Trial by trial: a designed minibinder for a bacterial protein

The target is a YhcH/YjgK/YiaL family protein from Bacteroidales, and its sequence is MIIDTIQNLEKYVALNPRIQHVVSFLRNNHWEDVADGKHAISGNDVFVNVMTQDGKTLQQAPMECHKEMIDVQVPINTAETYGYIPAAELPESPFDTAKDIALIPGVEAQTFVTARPGQFVIFMPQDGHAPGITDQPTLRKAIFKVRR
The binder is a minibinder of 65 residues, and its starting sequence is DLDAIPPSDPRYIDVRRRLIAVLERLAASDPANARYYRRYAAQIREVDFPYGMLVMDLEFAQRKQ

Modelled complex:
Amino acid sequence: MIIDTIQNLEKYVALNPRIQHVVSFLRNNHWEDVADGKHAISGNDVFVNVMTQDGKTLQQAPMECHKEMIDVQVPINTAETYGYIPAAELPESPFDTAKDIALIPGVEAQTFVTARPGQFVIFMPQDGHAPGITDQPTLRKAIFKVRR
Amino acid sequence: DLDAIPPSDPRYIDVRRRLIAVLERLAASDPANARYYRRYAAQIREVDFPYGMLVMDLEFAQRKQ
Repeated sequence: MIIDTIQNLEKYVALNPRIQHVVSFLRNNHWEDVADGKHAISGNDVFVNVMTQDGKTLQQAPMECHKEMIDVQVPINTAETYGYIPAAELPESPFDTAKDIALIPGVEAQTFVTARPGQFVIFMPQDGHAPGITDQPTLRKAIFKVRR
Repeated sequence: DLDAIPPSDPRYIDVRRRLIAVLERLAASDPANARYYRRYAAQIREVDFPYGMLVMDLEFAQRKQ
């Protein structure tokens, strides 16, 4: 798991070269004005989900992890809190290959990180995360998916 | 679309009830993971998780028995 400012995101291209597509997207003026929904960035290997959702309480946010894609999550309107636990510490659970997700409710995260607008969080397949936690009624964010 | 099935649907009510029962049984038969099973059962009583997730978890939990 990596949390940093968007201005530093290019430093992490060495982690996965496809992250350069995310850097380029975020450098575009008014990128936050893109309509909600899924947008392809580089074929099927890099895309973004721009979403507006109700803020979640801790109890409403199940732990999740992915196998195929890396997350670069960017809160837009307000700060977002994520529960964190290493995926190796999660109970065995079914995996949805079509959605590239395991949703694991019933897990209490002991670690929390908060990203502000202007920051990002990278979640790798080993990073169990419970996203969407805020006391604000509405959370708008971009979730970049980057093929590992 | 399984996730379009609302919590008021009889299928949702049935899956939730059956999943709670299996989780409580697993808590009794697998003490090492009992805390997780009990938390999950408690959480799905209060939170309306996606129907597709509940179905998937019920099938998985039934195979563990």
All structures and all changes in binding described here are computed predictions; none has been measured.

Problem 1. The starting design is the first reference. The trial is R35K/E46Y, both on the binder's helix 2. R35 forms a salt bridge with the target's E108, while E46 only grazes the target's Q59. Does the R35K/E46Y variant still hold onto the target as well as before?

Solution. No, it is predicted to hold on less well, so the reference is unchanged. K35 finds no lasting partner on the target, although lysine keeps the positive charge. Y46 lies against the target's Q59 and Q60 and hydrogen-bonds to the backbone of Q59. Losing the salt bridge may outweigh those gains, but the pair alone cannot show which substitution matters.

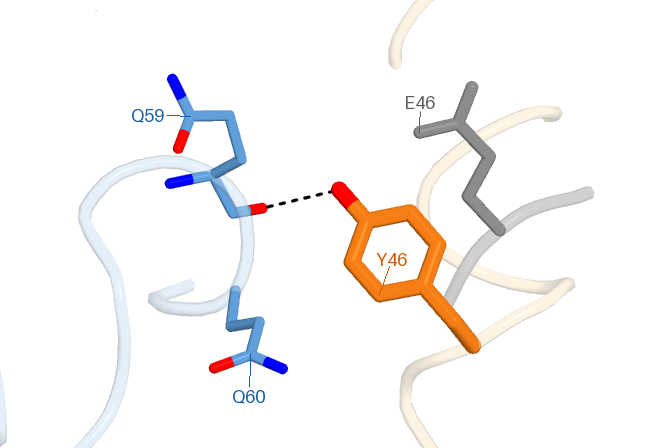
Close-up of E46Y beside the target's Q59 and Q60, with the old side chain in gray, the new one in orange and the target's residues in blue. Each close-up shows one of several predicted models, with close polar atoms joined by dashes; a bond that most other predictions lack is treated as absent in the text.

Problem 2. Now E46Y comes alone, with R35 kept. E46 sits near the end of helix 2, at the edge of the target's Q59. In what direction, if any, would E46Y move binding to the target?

Solution. Downward, by prediction, and the reference stays. This time Y46 settles on no target residue, and the binder's Y36 loses its contact with the target's P91. The larger, uncharged side chain seems to gain nothing here, though these contacts don't fully explain the decline.

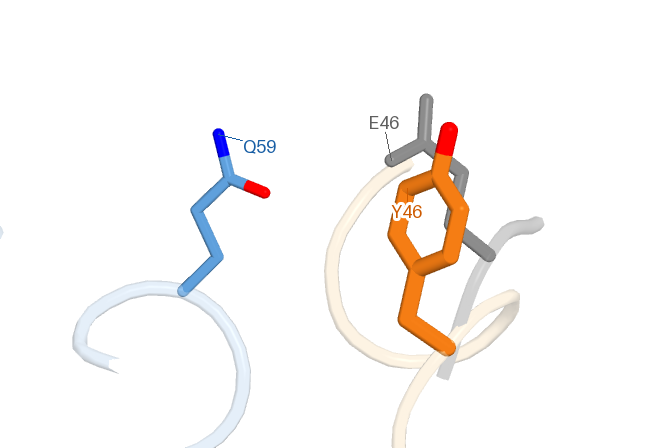
Close-up of E46Y, with the target's Q59.

Problem 3. The next trial is M56H/K64F, both on helix 3. M56 rests on the target loop at P94, F95 and D96; K64 has only a marginal contact with the target's E92. Is complex formation with the target favoured or disfavoured by M56H/K64F?

Solution. Strongly disfavoured, according to the prediction, so neither substitution is kept. The model cannot place this variant reliably, so there are no new contacts to read. One possible reason is that histidine, being more polar, suits the greasy spot under M56 less well, but K64F changes too and the two are not separated.

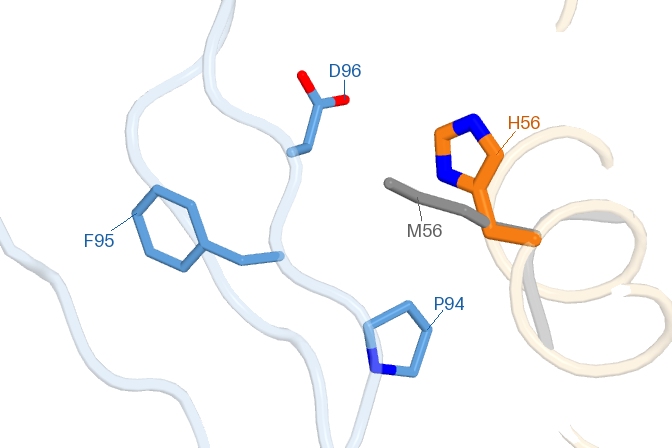
Close-up of M56H, laid onto the earlier design's pose, with the target's P94, F95 and D96.

Problem 4. The trial is E46D/F49S. E46 grazes the target's Q59 from helix 2, and F49, in the loop that follows, covers the target's P62 and P105. Does E46D/F49S cost us anything in binding to the target?

Solution. Yes, a large loss of binding is predicted, and the reference stands. Again the model gives no dependable placement. Serine is small and polar, so it probably cannot replace phenylalanine's cover over two prolines, though E46D may contribute.

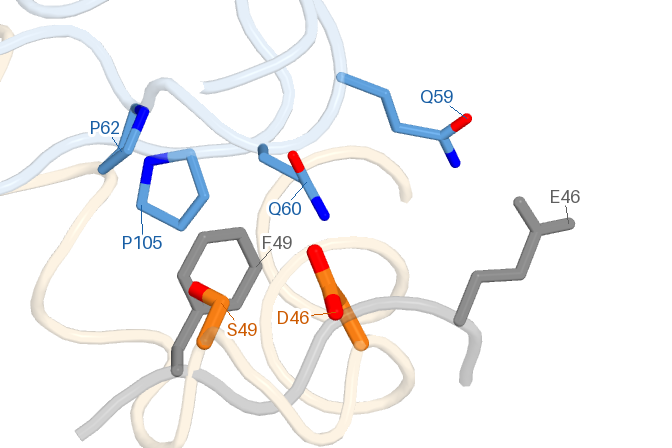
Close-up of F49S and E46D, laid onto the earlier design's pose, with the target's Q59, Q60, P62 and P105.

Problem 5. The trial is R39Q/Q43H, on helix 2. R39 lies along the target's G106 and E108 and makes a salt bridge with E108. Q43 touches P105, and its side chain hydrogen-bonds to the backbone of the target's Q59 and G106. Relative to the reference, is the R39Q/Q43H variant a tighter or a looser binder of the target?

Solution. Neither; its predicted affinity about matches the reference, which is retained. Q39 keeps G106 but gives up E108. H43 keeps both backbone hydrogen bonds and touches P62, P105 and G106, while the binder's P50 newly meets L103. Histidine can hydrogen-bond as glutamine does, which may help offset the lost salt bridge.

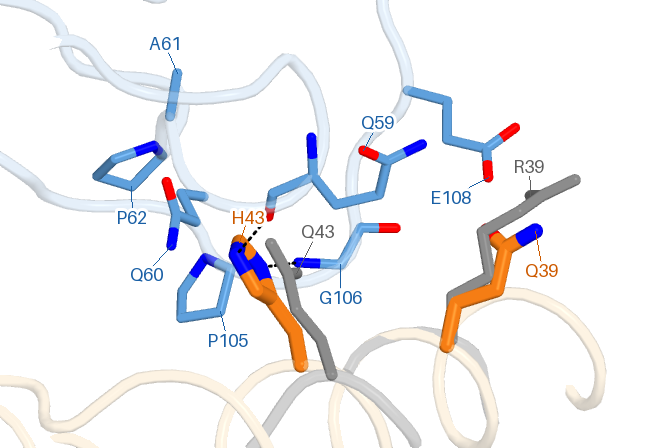
Close-up of Q43H and R39Q, with the target's Q59, Q60, A61, P62, P105, G106 and E108.

Problem 6. Q43F is tried alone. As before, the Q43 side chain hydrogen-bonds to the backbone of the target's Q59 and G106 and touches P105. I was wondering whether you might tell me if the Q43F change makes this binder a weaker binder of the target.

Solution. Yes, a much weaker binder, as predicted, and Q43 remains. F43 lies against more of the target, namely Q59, Q60, P62 and P105, but both hydrogen bonds are gone, and the binder's M53 loses P105. Phenylalanine's side chain cannot make such bonds, which is the likely reason.

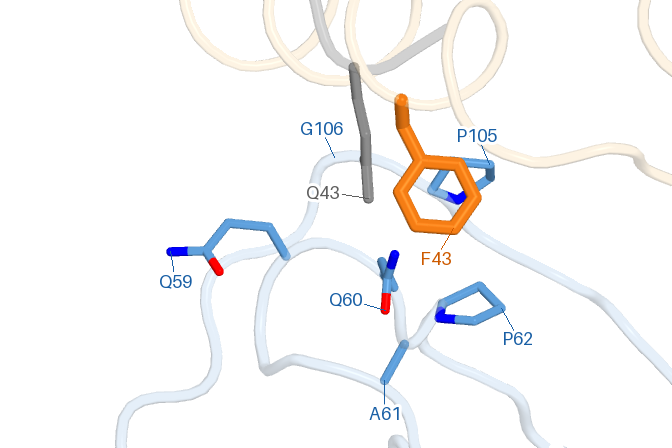
Close-up of Q43F, with the target's Q59, Q60, A61, P62, P105 and G106.

Problem 7. The trial is E46H/V47Q, where helix 2 gives way to the loop. E46 grazes the target's Q59, and V47 sits against Q59 and Q60. Does the E46H/V47Q variant still hold onto the target as well as before?

Solution. No, it is predicted to hold on far less well, and the reference is unchanged. No trustworthy pose emerges, so the new contacts are unknown. The pair removes a negative charge and a small hydrophobic side chain, and nothing here tells us which loss counts.

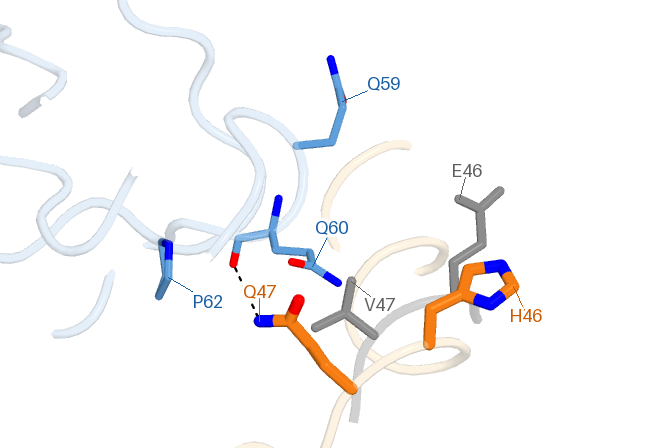
Close-up of V47Q and E46H, with the target's Q59, Q60 and P62.

Problem 8. The trial is E46K/M56F. E46 is again at the edge of the target's Q59, and M56 on helix 3 rests on P94, F95 and D96. In what direction, if any, would E46K/M56F move binding to the target?

Solution. Sharply downward, by prediction; both original residues stay. The model offers no reliable pose. F56 is still hydrophobic, so greasiness alone may not be enough at position 56, but E46K also reverses a charge and could be responsible.

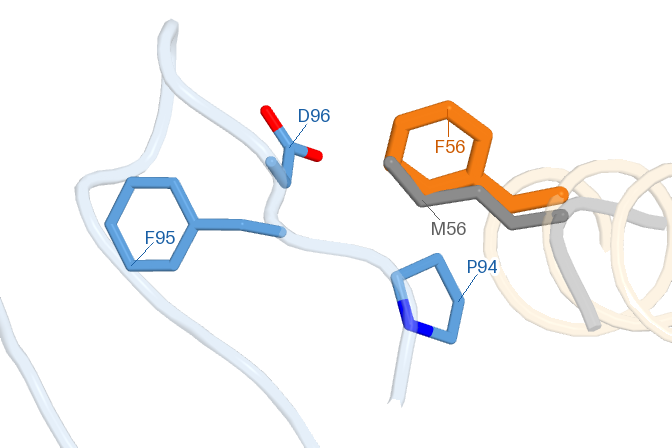
Close-up of M56F, with the target's P94, F95 and D96.

Problem 9. Y36S is tried alone. Y36, on helix 2, spreads over the target's P91, G106 and V107. Is complex formation with the target favoured or disfavoured by Y36S?

Solution. Disfavoured, the prediction says, and Y36 is kept. S36 hydrogen-bonds to the backbone of the target's G106 but no longer covers P91 or V107, and the binder's F49 loses P105. Serine is probably too small to replace the tyrosine's broad contact.

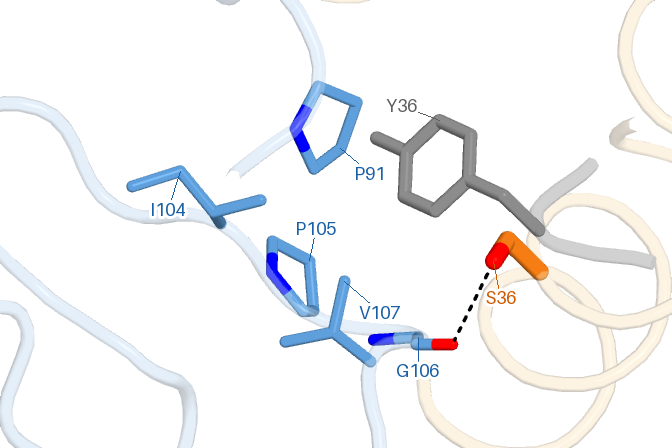
Close-up of Y36S, with the target's P91, I104, P105, G106 and V107.

Problem 10. The trial is Y36M/Y40V, two tyrosines on helix 2. Y36 covers the target's P91, G106 and V107, and Y40 lies against P105. Does Y36M/Y40V cost us anything in binding to the target?

Solution. Yes, a severe loss of binding is predicted, and the reference is unchanged. The variant has no dependable pose. Both replacements are hydrophobic but lack an aromatic ring, which may be what the prolines and glycine favor; the two effects cannot be told apart.

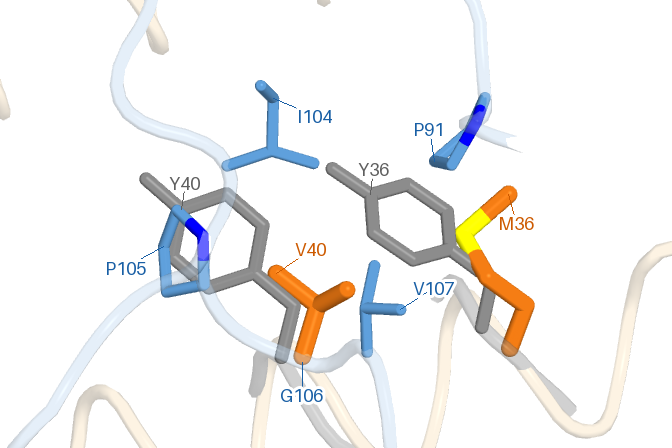
Close-up of Y36M and Y40V, laid onto the earlier design's pose, with the target's P91, I104, P105, G106 and V107.

Problem 11. The trial is E59D/A61M, on helix 3. Neither E59 nor A61 has a lasting contact with the target. Relative to the reference, is the E59D/A61M variant a tighter or a looser binder of the target?

Solution. Tighter, by prediction, so E59D and A61M are both carried forward in a new reference. D59 and M61 do not touch the target either, so the contacts leave the gain unexplained, and it belongs to the pair.

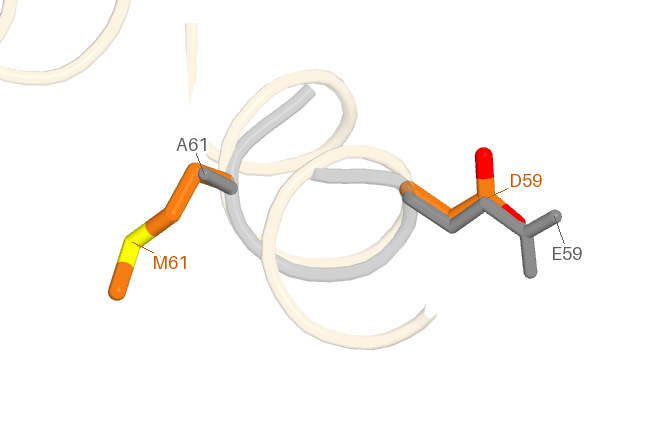
Close-up of E59D and A61M, with no target residue near enough to be drawn.

Problem 12. The trial is Y36W/R39K, made on the new reference. There Y36 covers the target's P91 and G106, and R39 lies along G106 and E108. I was wondering whether you might tell me if the Y36W/R39K change makes this binder a weaker binder of the target.

Solution. Yes, a far weaker binder is predicted, and the reference keeps Y36 and R39. No reliable pose is available. Tryptophan is aromatic but larger than tyrosine and may not fit, yet R39K could equally be at fault.

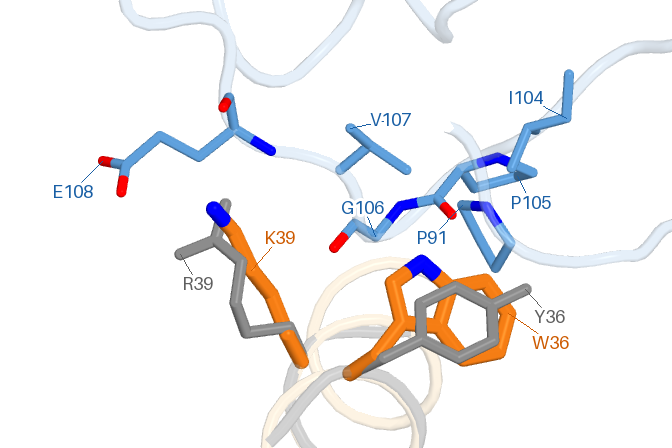
Close-up of Y36W and R39K, laid onto the earlier design's pose, with the target's P91, I104, P105, G106, V107 and E108.

Problem 13. D57F is tried alone. D57, on helix 3 beside M56, touches the target's P94. Does the D57F variant still hold onto the target as well as before?

Solution. Yes, and much better, by prediction; D57F joins E59D and A61M in the reference. F57 reaches P94, L103 and P105. Around it, the binder's Q43 and V47 gain P62 and F49 gains L103, while Q43 gives up P105. An aromatic, uncharged side chain likely suits this hydrophobic patch better than aspartate does.

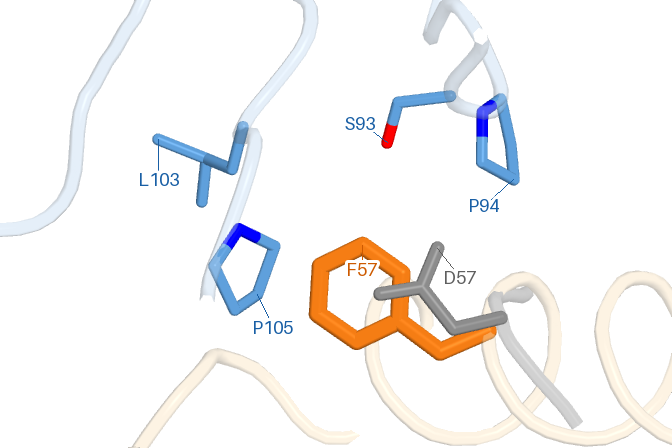
Close-up of D57F, with the target's S93, P94, L103 and P105.

Problem 14. The trial is Y40V/Q43M, on helix 2. Y40 lies against the target's P105. Q43 touches P62, and its side chain hydrogen-bonds to the backbone of Q59 and G106. In what direction, if any, would Y40V/Q43M move binding to the target?

Solution. Far downward, as predicted, and the reference holds. V40 still meets P105, and M43 touches P62 and P105 but makes neither hydrogen bond. The binder's M56 gains F95 and F60 gains S93, while Y36 loses G106 and V47 loses P62. The missing hydrogen bonds are a plausible cause, with Y40V's share unknown.

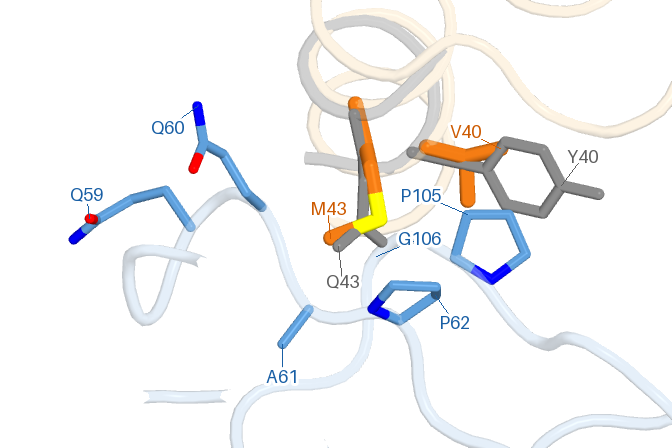
Close-up of Q43M and Y40V, with the target's Q59, Q60, A61, P62, P105 and G106.

Problem 15. The trial is Q43A/E46D. Q43 makes the same two hydrogen bonds and touches P62; E46 now lies against the target's Q60. Is complex formation with the target favoured or disfavoured by Q43A/E46D?

Solution. Heavily disfavoured, in the prediction, so neither is adopted. A43 merely skims P105 and G106, D46 reaches nothing lasting, and V47 loses P62. M56 gains F95, and F57 and F60 gain S93, without making up the deficit. Alanine's side chain cannot hydrogen-bond, which probably hurts, though E46D may add to it.

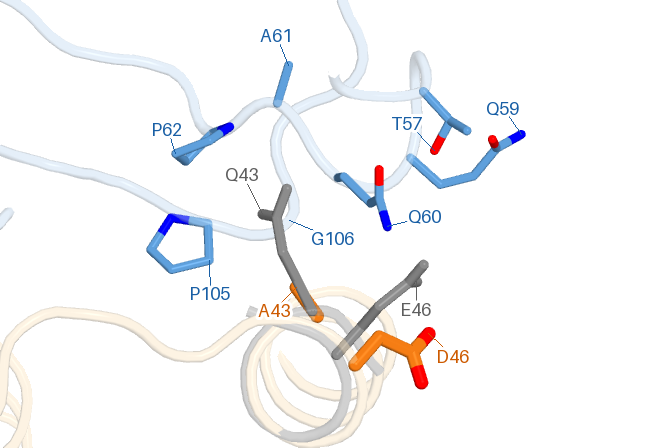
Close-up of Q43A and E46D, with the target's T57, Q59, Q60, A61, P62, P105 and G106.

Problem 16. The trial is R39V/I44G, on helix 2. R39 makes a salt bridge with the target's E108, hydrogen-bonds to the backbone of G106 and lies along both residues. I44 just reaches P105. Does R39V/I44G cost us anything in binding to the target?

Solution. Yes, a large loss of binding is predicted, and the reference is unchanged. The pose is not reliable. Valine cannot form a salt bridge, and glycine tends to loosen a helix; either could contribute.

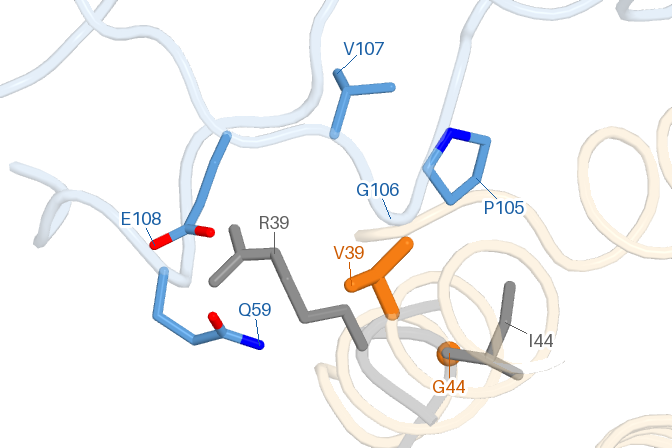
Close-up of R39V and I44G, laid onto the earlier design's pose, with the target's Q59, P105, G106, V107 and E108.

The best design overall is the reference after D57F, carrying D57F, E59D and A61M. It is predicted to bind far better than the starting design, and its sequence is DLDAIPPSDPRYIDVRRRLIAVLERLAASDPANARYYRRYAAQIREVDFPYGMLVMFLDFMQRKQ

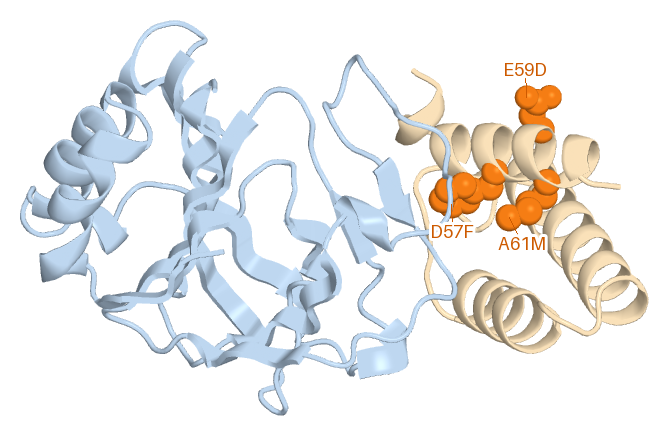
The whole final complex, with the target in pale blue, the binder in pale orange and the side chains that differ from the start as orange spheres.

What does this target want from a binder? The predictions favor hydrophobic cover over its proline-rich loops and L103, framed by polar and charged contacts. Position 57 gives the clearest lesson: a phenylalanine there, touching P94, L103 and P105, is far better than an aspartate. F49, M53 and F60 add to this cover, as does M56, where histidine and phenylalanine both fail in pairs.

On helix 2, position 43 wants a side chain that can hydrogen-bond to the backbone of Q59 and G106. Glutamine does so, and histidine is tolerated alongside R39Q; phenylalanine fails alone, and methionine and alanine fail in pairs. Position 36 favors tyrosine: serine is worse alone, and methionine and tryptophan fail in company. Y40 is best kept, though valine there is tried only in pairs.

For charge, D3 pairs with the target's K99, and R35 and R39 with E108. D3 is never varied, and the evidence on R35 comes from one pair. At position 39 the charge looks helpful rather than essential, since glutamine is tolerated beside Q43H. E46 is best left alone: tyrosine is worse by itself, and the pairs with aspartate, histidine or lysine all decline, for reasons the contacts only partly show.

The things to avoid, then, are small or polar replacements under the hydrophobic cover, and greasy ones at position 43, even when they touch more of the target.